# Reshaping a minibinder for a MaoC-like protein

Target, a MaoC-like domain-containing protein from Chloroflexota: MTSTTSGRPLRSIQVQALNTAANSRGSIHDDEKAREMGYRGGLVPGVTVLAYMARLMRESFGNDWAIDGSFHGLIRRPVYEADMVTIVGQVTGESDRGVSVHLEVHDPEGNVCAVGEATTNAPLVEA

Starting minibinder, 78 residues: MFEAIKPKLSFGGRPVPGIKVRDYDEGTDYALIILNEKQVRKFLELIKKYKADAELVGDIAVIKVDENAEKIVLELLQ

Structure prediction before any mutation:
């Protein structure tokens, strides 16, 4: 896919990441274990990062965005406790059959930590 | 990799606004459920009460799909 230059951006959101699995001793979410493996600290769970992208979809398209919709995501880089992440989205297609959205989660340095693709039949909520 | 495996989510035969996703690396299913303000407060109480493997992301409940998930969701809907 070549990058699109004409898609409609969604209003981004910022979230301070929380590592809700920090107490899972011996896992990659535990600081000690993660540092042994070369990470800065325990990793925010992938499903948590996925939920940040779902939150942008809910805020942009309303509570019913997922009805008859689709969603998938891929975690590409670690997200850490207390990082201020930015969730961005761009409409990549519109038709009678729904709206397609490309989603990304960015760390404070602008690195892409997660990507997602979603579709929805719900209308975009006007600001 | 996460992928929605059942976009229309229900518990106890009752539909809820959200999706079920699978983490293919762990082989674990999660429900991502959109909560209203009352449900957010109640959800926080319930996850402490049941010591549940769950979290809140804004107004989205993230719950590992197991027998406790149904219990918590049905109490939320009361």
């Amino acid at each position: 896919m070549t990058s699109t230059t004409s898609g409609r951006p969604l209003r981004s959101i910022q979230v301070q990441a929380l590592n809700t699995a920090a107490n899972s001793r011996g896992s990659i979410h535990d600081d000690e274990k993660a540092r042994e493996m070369g990470y800065r600290g325990g990793l925010v769970p992938g499903v948590t990062v996925l939920a940040y992208m779902a939150r942008l979809m809910r805020e942009s398209f309303g509570n019913d965005w997922a009805i008859d919709g689709s969603f998938h995501g891929l975690i590409r880089r670690p997200v850490y406790e207390a990082d201020m992440v930015t969730i961005v989205g761009q409409v990549t297609g519109e038709s009678d059959r729904g709206v397609s959205v490309h989603l990304e989660v960015h760390d404070p340095e602008g690195n892409v930590c997660a990507v997602g693709e979603a579709t929805t039949n719900a209308p975009l909520v006007e600001a | 990799m996460f992928e929605a495996i059942k976009p229309k989510l229900s518990f106890g035969g009752r539909p809820v606004p959200g999706i079920k996703v699978r983490d293919y690396d762990e082989g674990t299913d999660y429900a991502l459920i959109i909560l209203n303000e009352k449900q957010v407060r109640k959800f926080l109480e319930l996850i402490k009460k049941y010591k549940a493997d769950a979290e809140l992301v804004g107004d989205i409940a993230v719950i590992k799909v197991d027998e406790n998930a149904e219990k918590i969701v049905l109490e939320l809907l009361q």

The site pairs a target helix, Gly46 to Arg58, with a target strand, Ser70 to Ile75; target Trp65 and Ala66 lie on the connecting stretch. The binder's first strand hydrogen-bonds to the target strand, while its other strands cover the helix.

All structures and binding effects here are predicted by computation, not measured. Each mutant carries swaps in the binder and is compared with the incumbent, the best design so far. Only a superior mutant's swaps carry forward.

## The first strand and the helix face

The first mutant combines Phe2Val and Ile60Thr. Binder Phe2 rests on target Gly46, Val47 and Leu50 and shares a backbone hydrogen bond with target Gly73; binder Ile60, in strand five, meets target Ala54 and Arg55. The mutant is far inferior by the score. No reliable complex emerges, plausibly because both swaps shrink hydrophobic contacts.

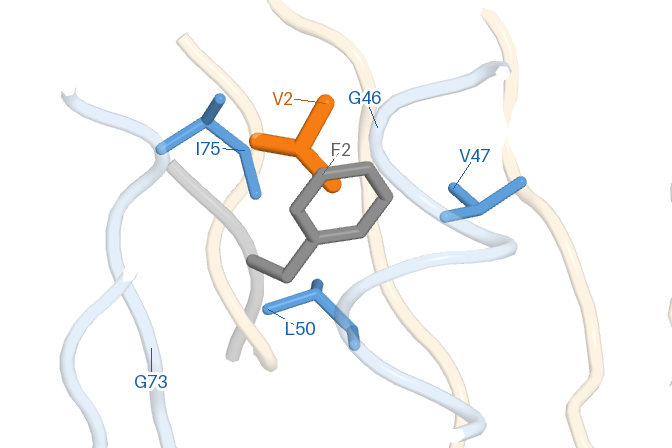
Phe2Val by target Val47 and Leu50, with the old side chain gray, the new one orange and target residues blue. Here and below, any dashes link polar atoms that lie close in one sampled model; a bond that most other predictions lack is treated as absent in the text.

Phe2Tyr and Ile60Glu put a hydroxyl on the ring beside target Leu50 and a charge beside target Ala54. By the score, the pair is inferior. Binder Tyr2 only grazes target Gly73, while binder Glu60 forms a salt bridge with target Arg58. The ion pair apparently cannot repay the lost nonpolar packing.

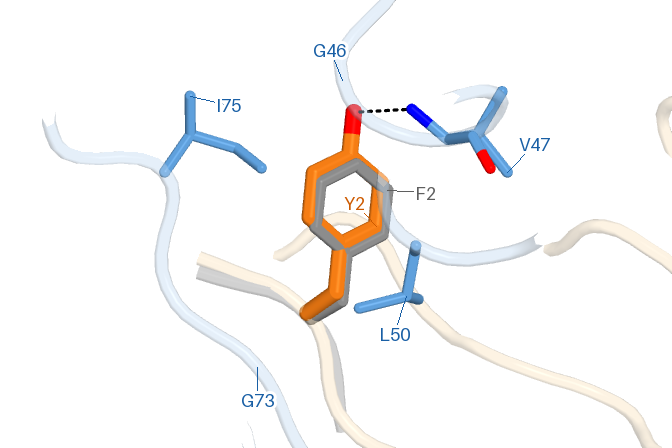
Phe2Tyr with target Gly46, Val47, Leu50 and Gly73.

Phe2Tyr and Ile60Thr alter those same helix contacts, now alongside Asp59Gln, which replaces a loop residue salt-bridged to target Arg58. This mutant is inferior. Binder Gln59 hydrogen-bonds to that arginine, but Tyr2 only brushes the target strand and Thr60 finds no lasting partner. Tyrosine again misses the helix, suggesting that its hydroxyl fits poorly there.

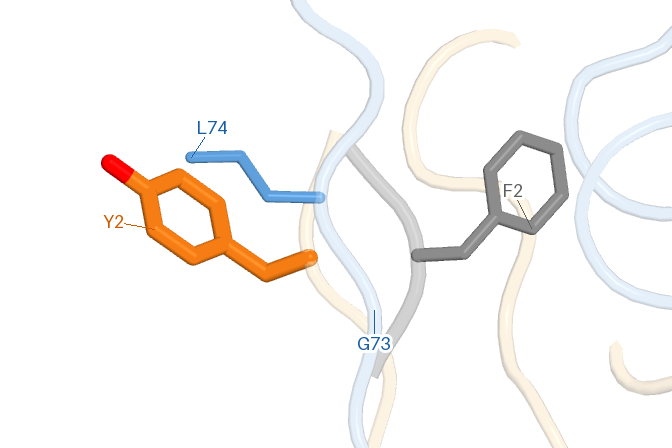
Phe2Tyr near target Gly73 and Leu74, with the old binder overlaid on the new pose.

## The sheet over the target helix

Tyr30Leu replaces a third-strand ring lying against target Val47. The score rates it inferior. Leucine keeps that contact, but binder Glu55 stops packing against target Thr48. The broader ring may help seat this end of the sheet.

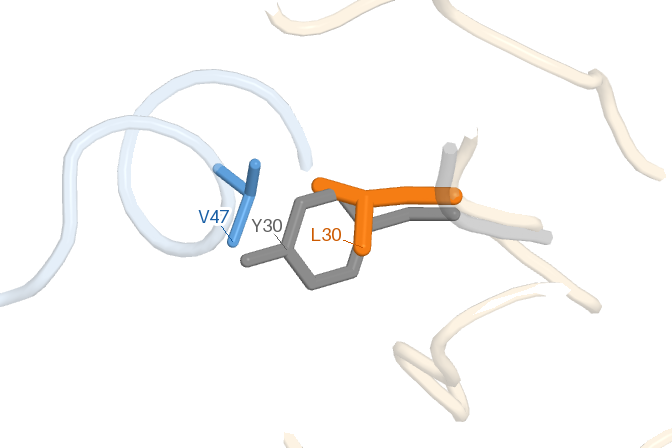
Tyr30Leu beside target Val47.

Leu32Met, Ile34Leu and Val57Arg come together. In strand three, binder Leu32 touches target Ala51, and Ile34 touches target Arg58 and Asn63; in strand four, Val57 covers target Ala51 and Tyr52. The result is far inferior, with no dependable placement. Crowding a long, charged arginine against the helix is a plausible cause, though no swap is isolated.

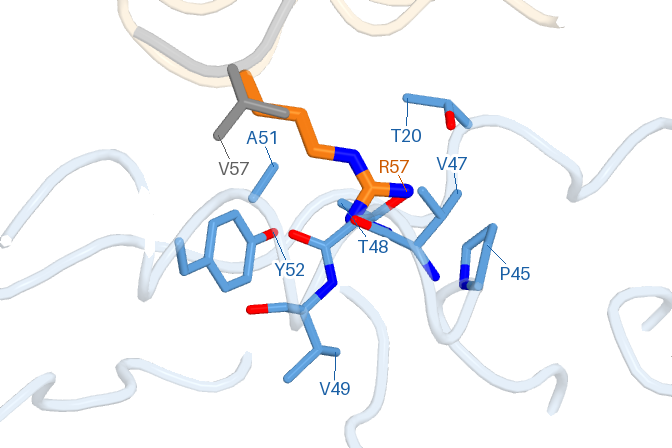
Val57Arg overlaid on the earlier pose, near target Thr48, Ala51 and Tyr52.

Glu55Arg reverses a fourth-strand charge that hydrogen-bonds to target Thr20 and Thr48, while Val62Ala trims a fifth-strand contact with target Val47. The mutant scores as inferior. Arginine lies against target Thr20 and Pro45 without those hydrogen bonds, and alanine scarcely reaches target Val47. Either loss could weaken predicted binding.

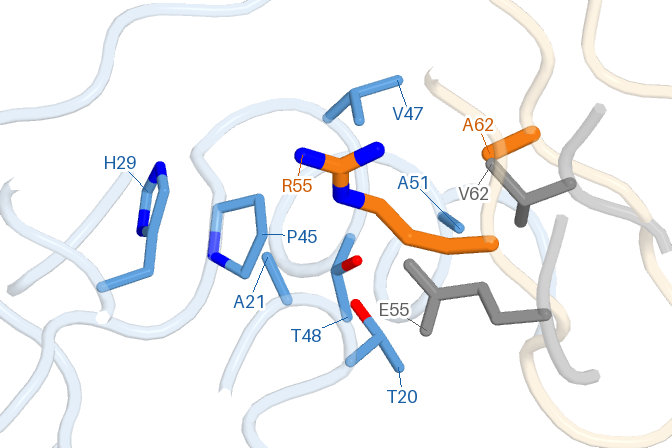
Glu55Arg and Val62Ala with target Thr20, Pro45, Val47 and Thr48.

## The loops and neighboring strands

The next swaps are Glu3Met, Lys8Arg and Ile34Phe. Binder Glu3, in strand one, touches target His72; loop residue Lys8 pairs with target Asp68; Ile34 meets target Arg58 and Asn63. The mutant is superior by the score and becomes the incumbent. Methionine keeps the histidine contact, arginine shifts to target Ile67, and phenylalanine adds target Trp65. Binder Leu35 and Asp59 gain backbone hydrogen bonds to target Arg58. Aromatic packing may explain the gain, but the three swaps share the credit.

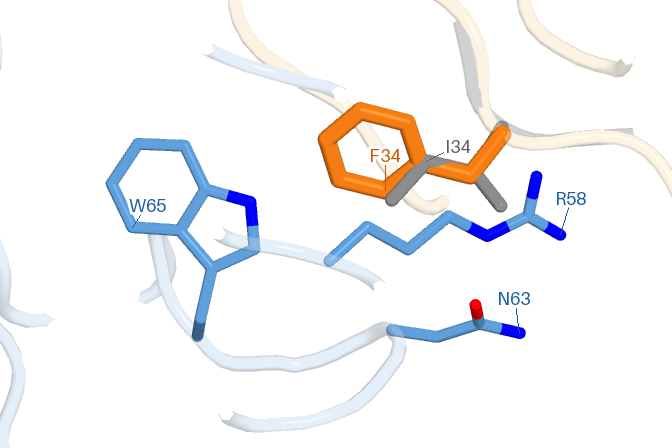
Ile34Phe with target Arg58, Asn63 and Trp65.

Phe2His, Arg8Leu and Pro17Leu change the ring on target Leu50, the loop contact with target Ile67, and a loop proline skimming target Asn63. This combination is far inferior. Its docking is uncertain, perhaps because histidine is too polar for the nonpolar patch, or because losing proline loosens the loop.

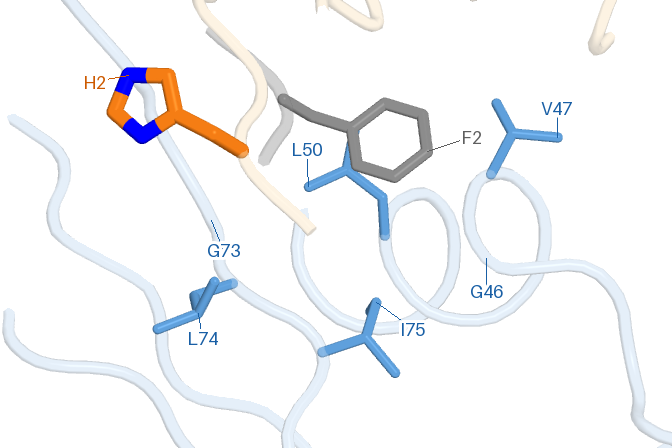
Phe2His overlaid on the earlier pose, by target Val47, Leu50 and Gly73.

Met3Leu and Leu32Val alter contacts with target His72 and Ala51, while Leu35Asp changes a loop residue whose backbone bonds to target Arg58. By the score the mutant is far inferior, and no trustworthy complex results. Valine may fall short of the helix, and aspartate may unsettle the loop.

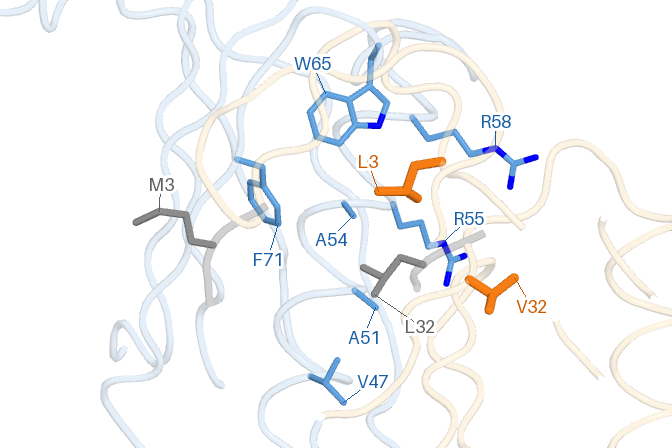
Met3Leu and Leu32Val overlaid on the earlier pose, with target Ala51, Ala54 and Phe71.

## The middle of the target helix

Leu32Tyr alone enlarges the side chain over target Ala51. The score is essentially level, so the incumbent stays. Tyrosine touches target Val47, Leu50, Ala51 and Ala54 and hydrogen-bonds to the helix backbone, but binder Val21 loses target Leu50. The gains and the loss may cancel.

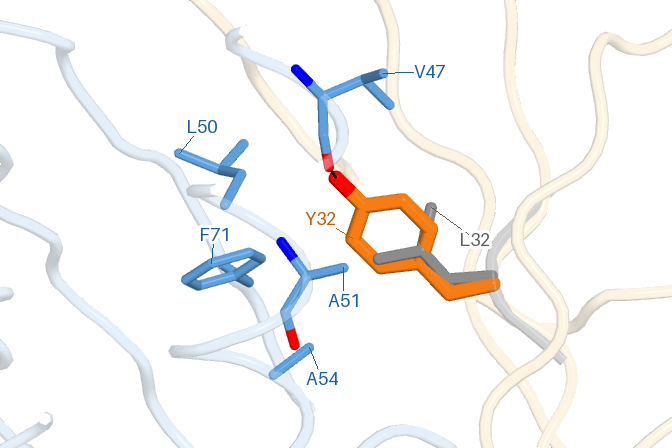
Leu32Tyr against target Val47, Leu50, Ala51 and Ala54.

Ile60Ala cuts back the side chain covering target Ala54 and Arg55. It proves inferior. Alanine holds no persistent contact, and the binder's contacts around target Ala66 rearrange. This single swap suggests that isoleucine's bulk helps hold the sheet on the helix.

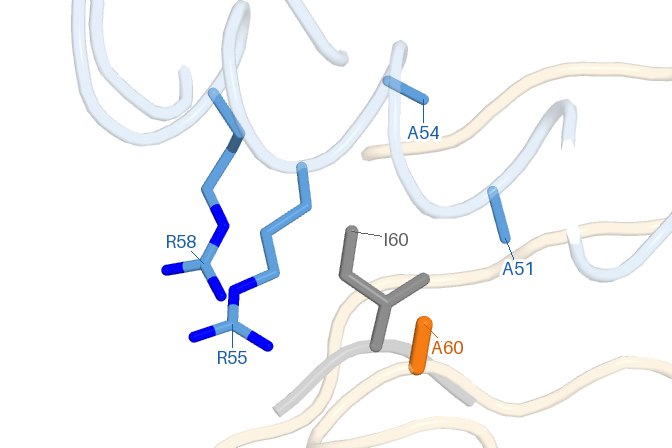
Ile60Ala opposite target Ala54 and Arg55.

Phe2Asn, Ile19Tyr and Leu35Glu replace the ring on target Leu50, a second-strand contact with target Trp65 and Ala66, and the loop residue bonded to target Arg58. The score marks the trio far inferior. With no credible pose, the cause is unresolved; lost hydrophobic surface at binder position 2 and crowding at 19 are both candidates.

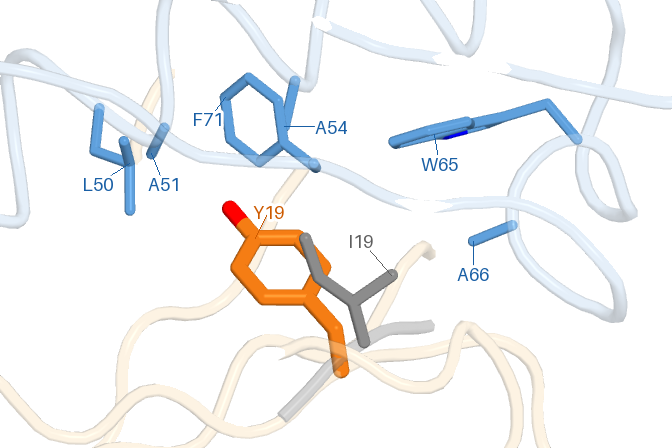
Ile19Tyr overlaid on the earlier pose, among target Trp65, Ala66 and Phe71.

Phe34Tyr adds a hydroxyl to the ring touching target Arg58, Asn63 and Trp65, and Ile60Leu moves a branch beside target Ala54 and Arg55. The mutant is inferior to the incumbent. Tyrosine hydrogen-bonds to target Trp65 but leaves target Asn63, leucine shifts to target Ala51, and the backbone bonds to target Arg58 vanish. Exact shape seems to matter at one or both positions.

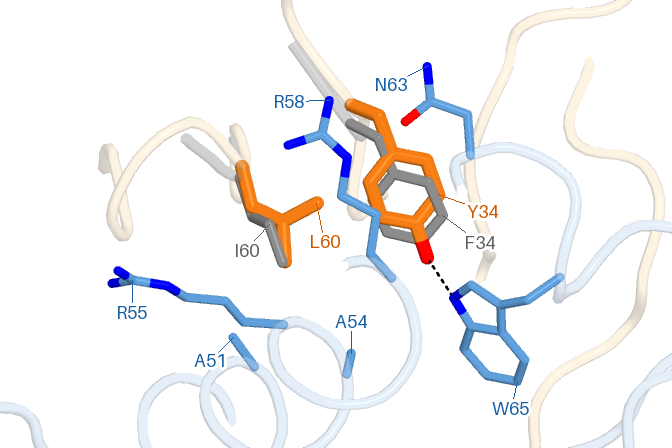
Phe34Tyr and Ile60Leu with target Ala51, Arg58 and Trp65.

Val57Asp puts a carboxylate where valine covers target Ala51 and Tyr52. It is far inferior by the score. Aspartate gains a salt bridge with target Arg55 but loses target Ala51, and contacts around target Ala66 also slip. Stripping water from the charge probably costs more than the bridge returns.

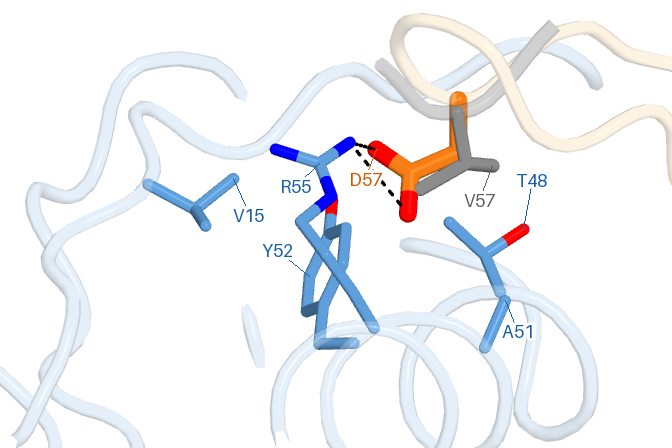
Val57Asp near target Ala51, Tyr52 and Arg55.

Leu32Gln makes the contact with target Ala51 polar, while Phe34Ile removes the ring beside target Trp65. Together they are far inferior. The binder sits differently, with glutamine just reaching target Val47 and isoleucine disengaged. Because the starting design accommodates Ile34, suspicion falls on glutamine, though it is not tested alone.

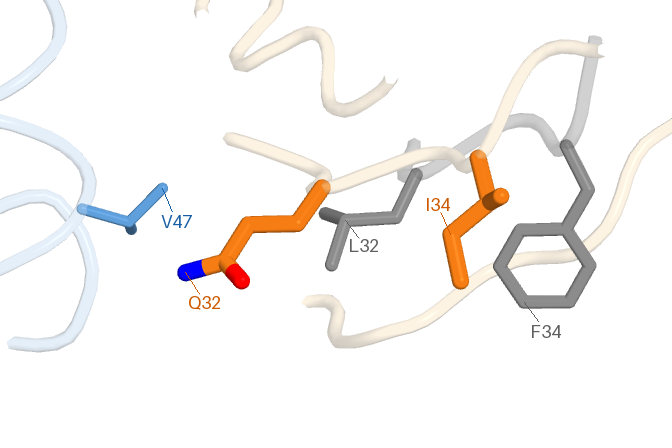
Phe34Ile and Leu32Gln with target Val47, the old binder overlaid on the new pose.

Arg8Phe, Leu32Met and Leu35Tyr alter contacts with target Ile67, Ala51 and Arg58, respectively. The outcome is far inferior, with no convincing arrangement to explain it. Both mutants containing binder Met32 behave this way, but each carries other swaps.

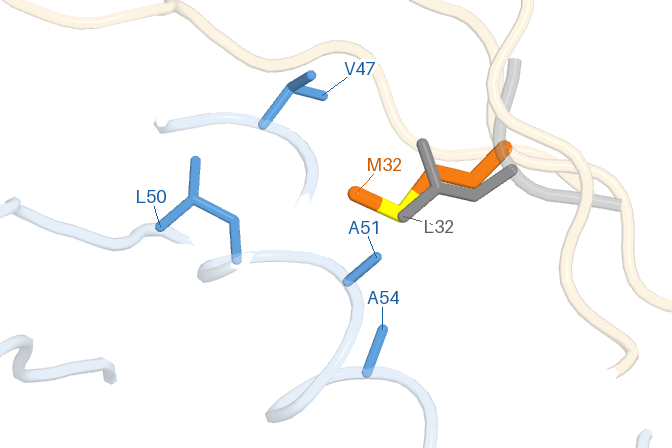
Leu32Met near target Val47, Leu50, Ala51 and Ala54.

## Around the target strand

Met3Glu restores the original residue against target His72, and Pro7Phe replaces a loop proline with no stable target contact. The mutant is superior by the score, and both swaps carry forward. Glutamate keeps the histidine contact, while phenylalanine spreads along target Ala66 through Ser70. That added surface is a likely reason, although the swaps are not separated.

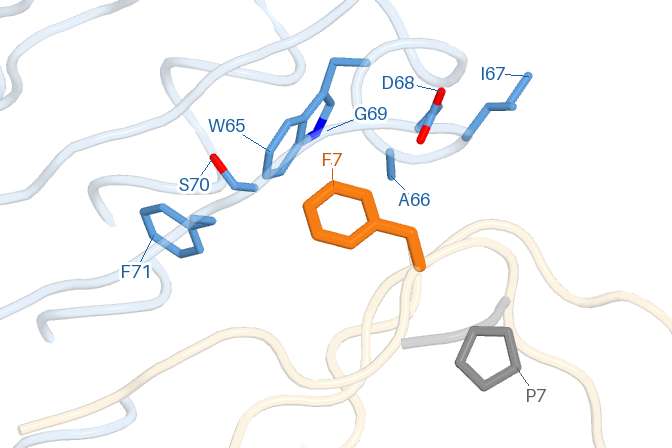
Pro7Phe along target Ala66 to Ser70, with the old binder overlaid on the new pose.

Val21Tyr enlarges a second-strand residue touching target Leu50. The score finds it far inferior. Tyrosine also reaches target Phe71, but binder Ile19 loses that partner, Ile60 loses target Ala54, and Leu35 loses its bond to target Arg58. The ring appears to wedge its neighbors away.

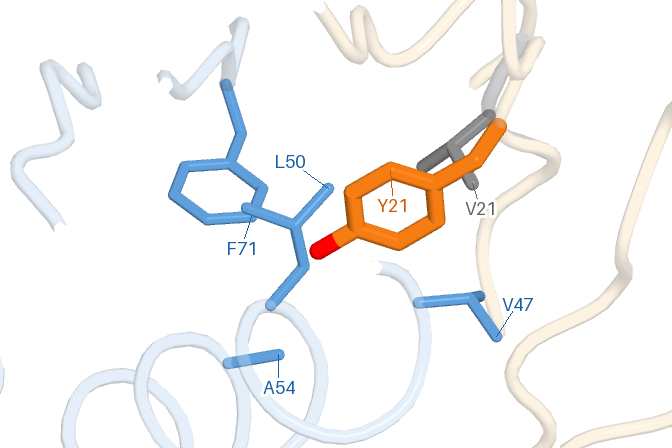
Val21Tyr beside target Leu50 and Phe71.

Glu3Gln removes the charge from the side chain lying on target His72. This mutant is superior and takes over as incumbent. Glutamine touches the same histidine, so the contacts do not explain the gain.

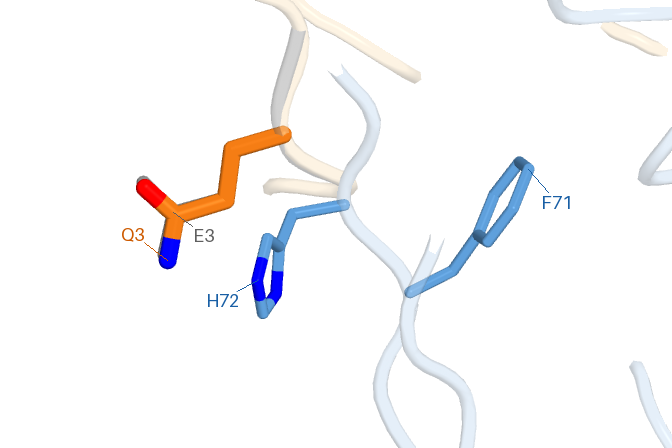
Glu3Gln with target Phe71 and His72.

## The whole interface

The best design carries Glu3Gln, Pro7Phe, Lys8Arg and Ile34Phe. It is far superior to the start by the score, and its interface is confidently predicted.

Final sequence: MFQAIKFRLSFGGRPVPGIKVRDYDEGTDYALIFLNEKQVRKFLELIKKYKADAELVGDIAVIKVDENAEKIVLELLQ

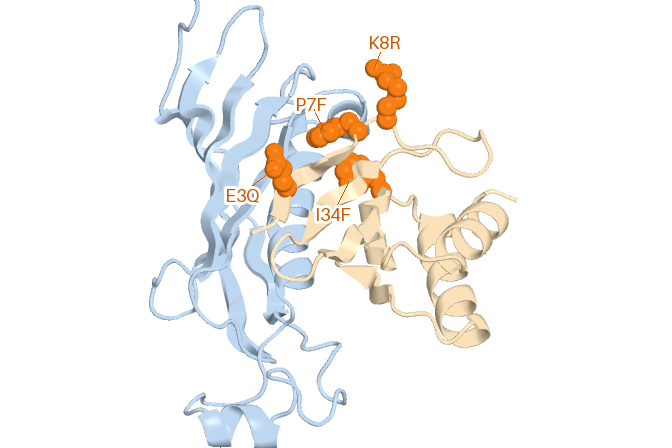
The final complex, target pale blue and binder pale orange, with side chains that differ from the start as orange spheres.

The predictions favor a binder strand paired through Phe2 and Ala4 with the backbone of target Gly73 and Phe71. They prefer phenylalanine at binder position 2, though its replacements always come with other swaps, and glutamine over glutamate at 3. Binder rings at 7 and 34, each introduced in a superior combination, join Ile19 around target Trp65 and Ala66. Binder Arg8 ends up bonded backbone to backbone with target Ala66.

Over the target helix, the predictions favor closely fitted nonpolar side chains: binder Val21, Leu32, Val57, Ile60 and Val62, with a tyrosine at 30 and one tolerated at 32. Polar partners sit at the ends, binder Glu55 at target Thr20 and Thr48, and binder Asp59 at target Arg58. The predictions disfavor charge at binder position 57, a large ring at 21, and smaller side chains at 30 or 60. A new contact tends not to pay when it displaces existing packing.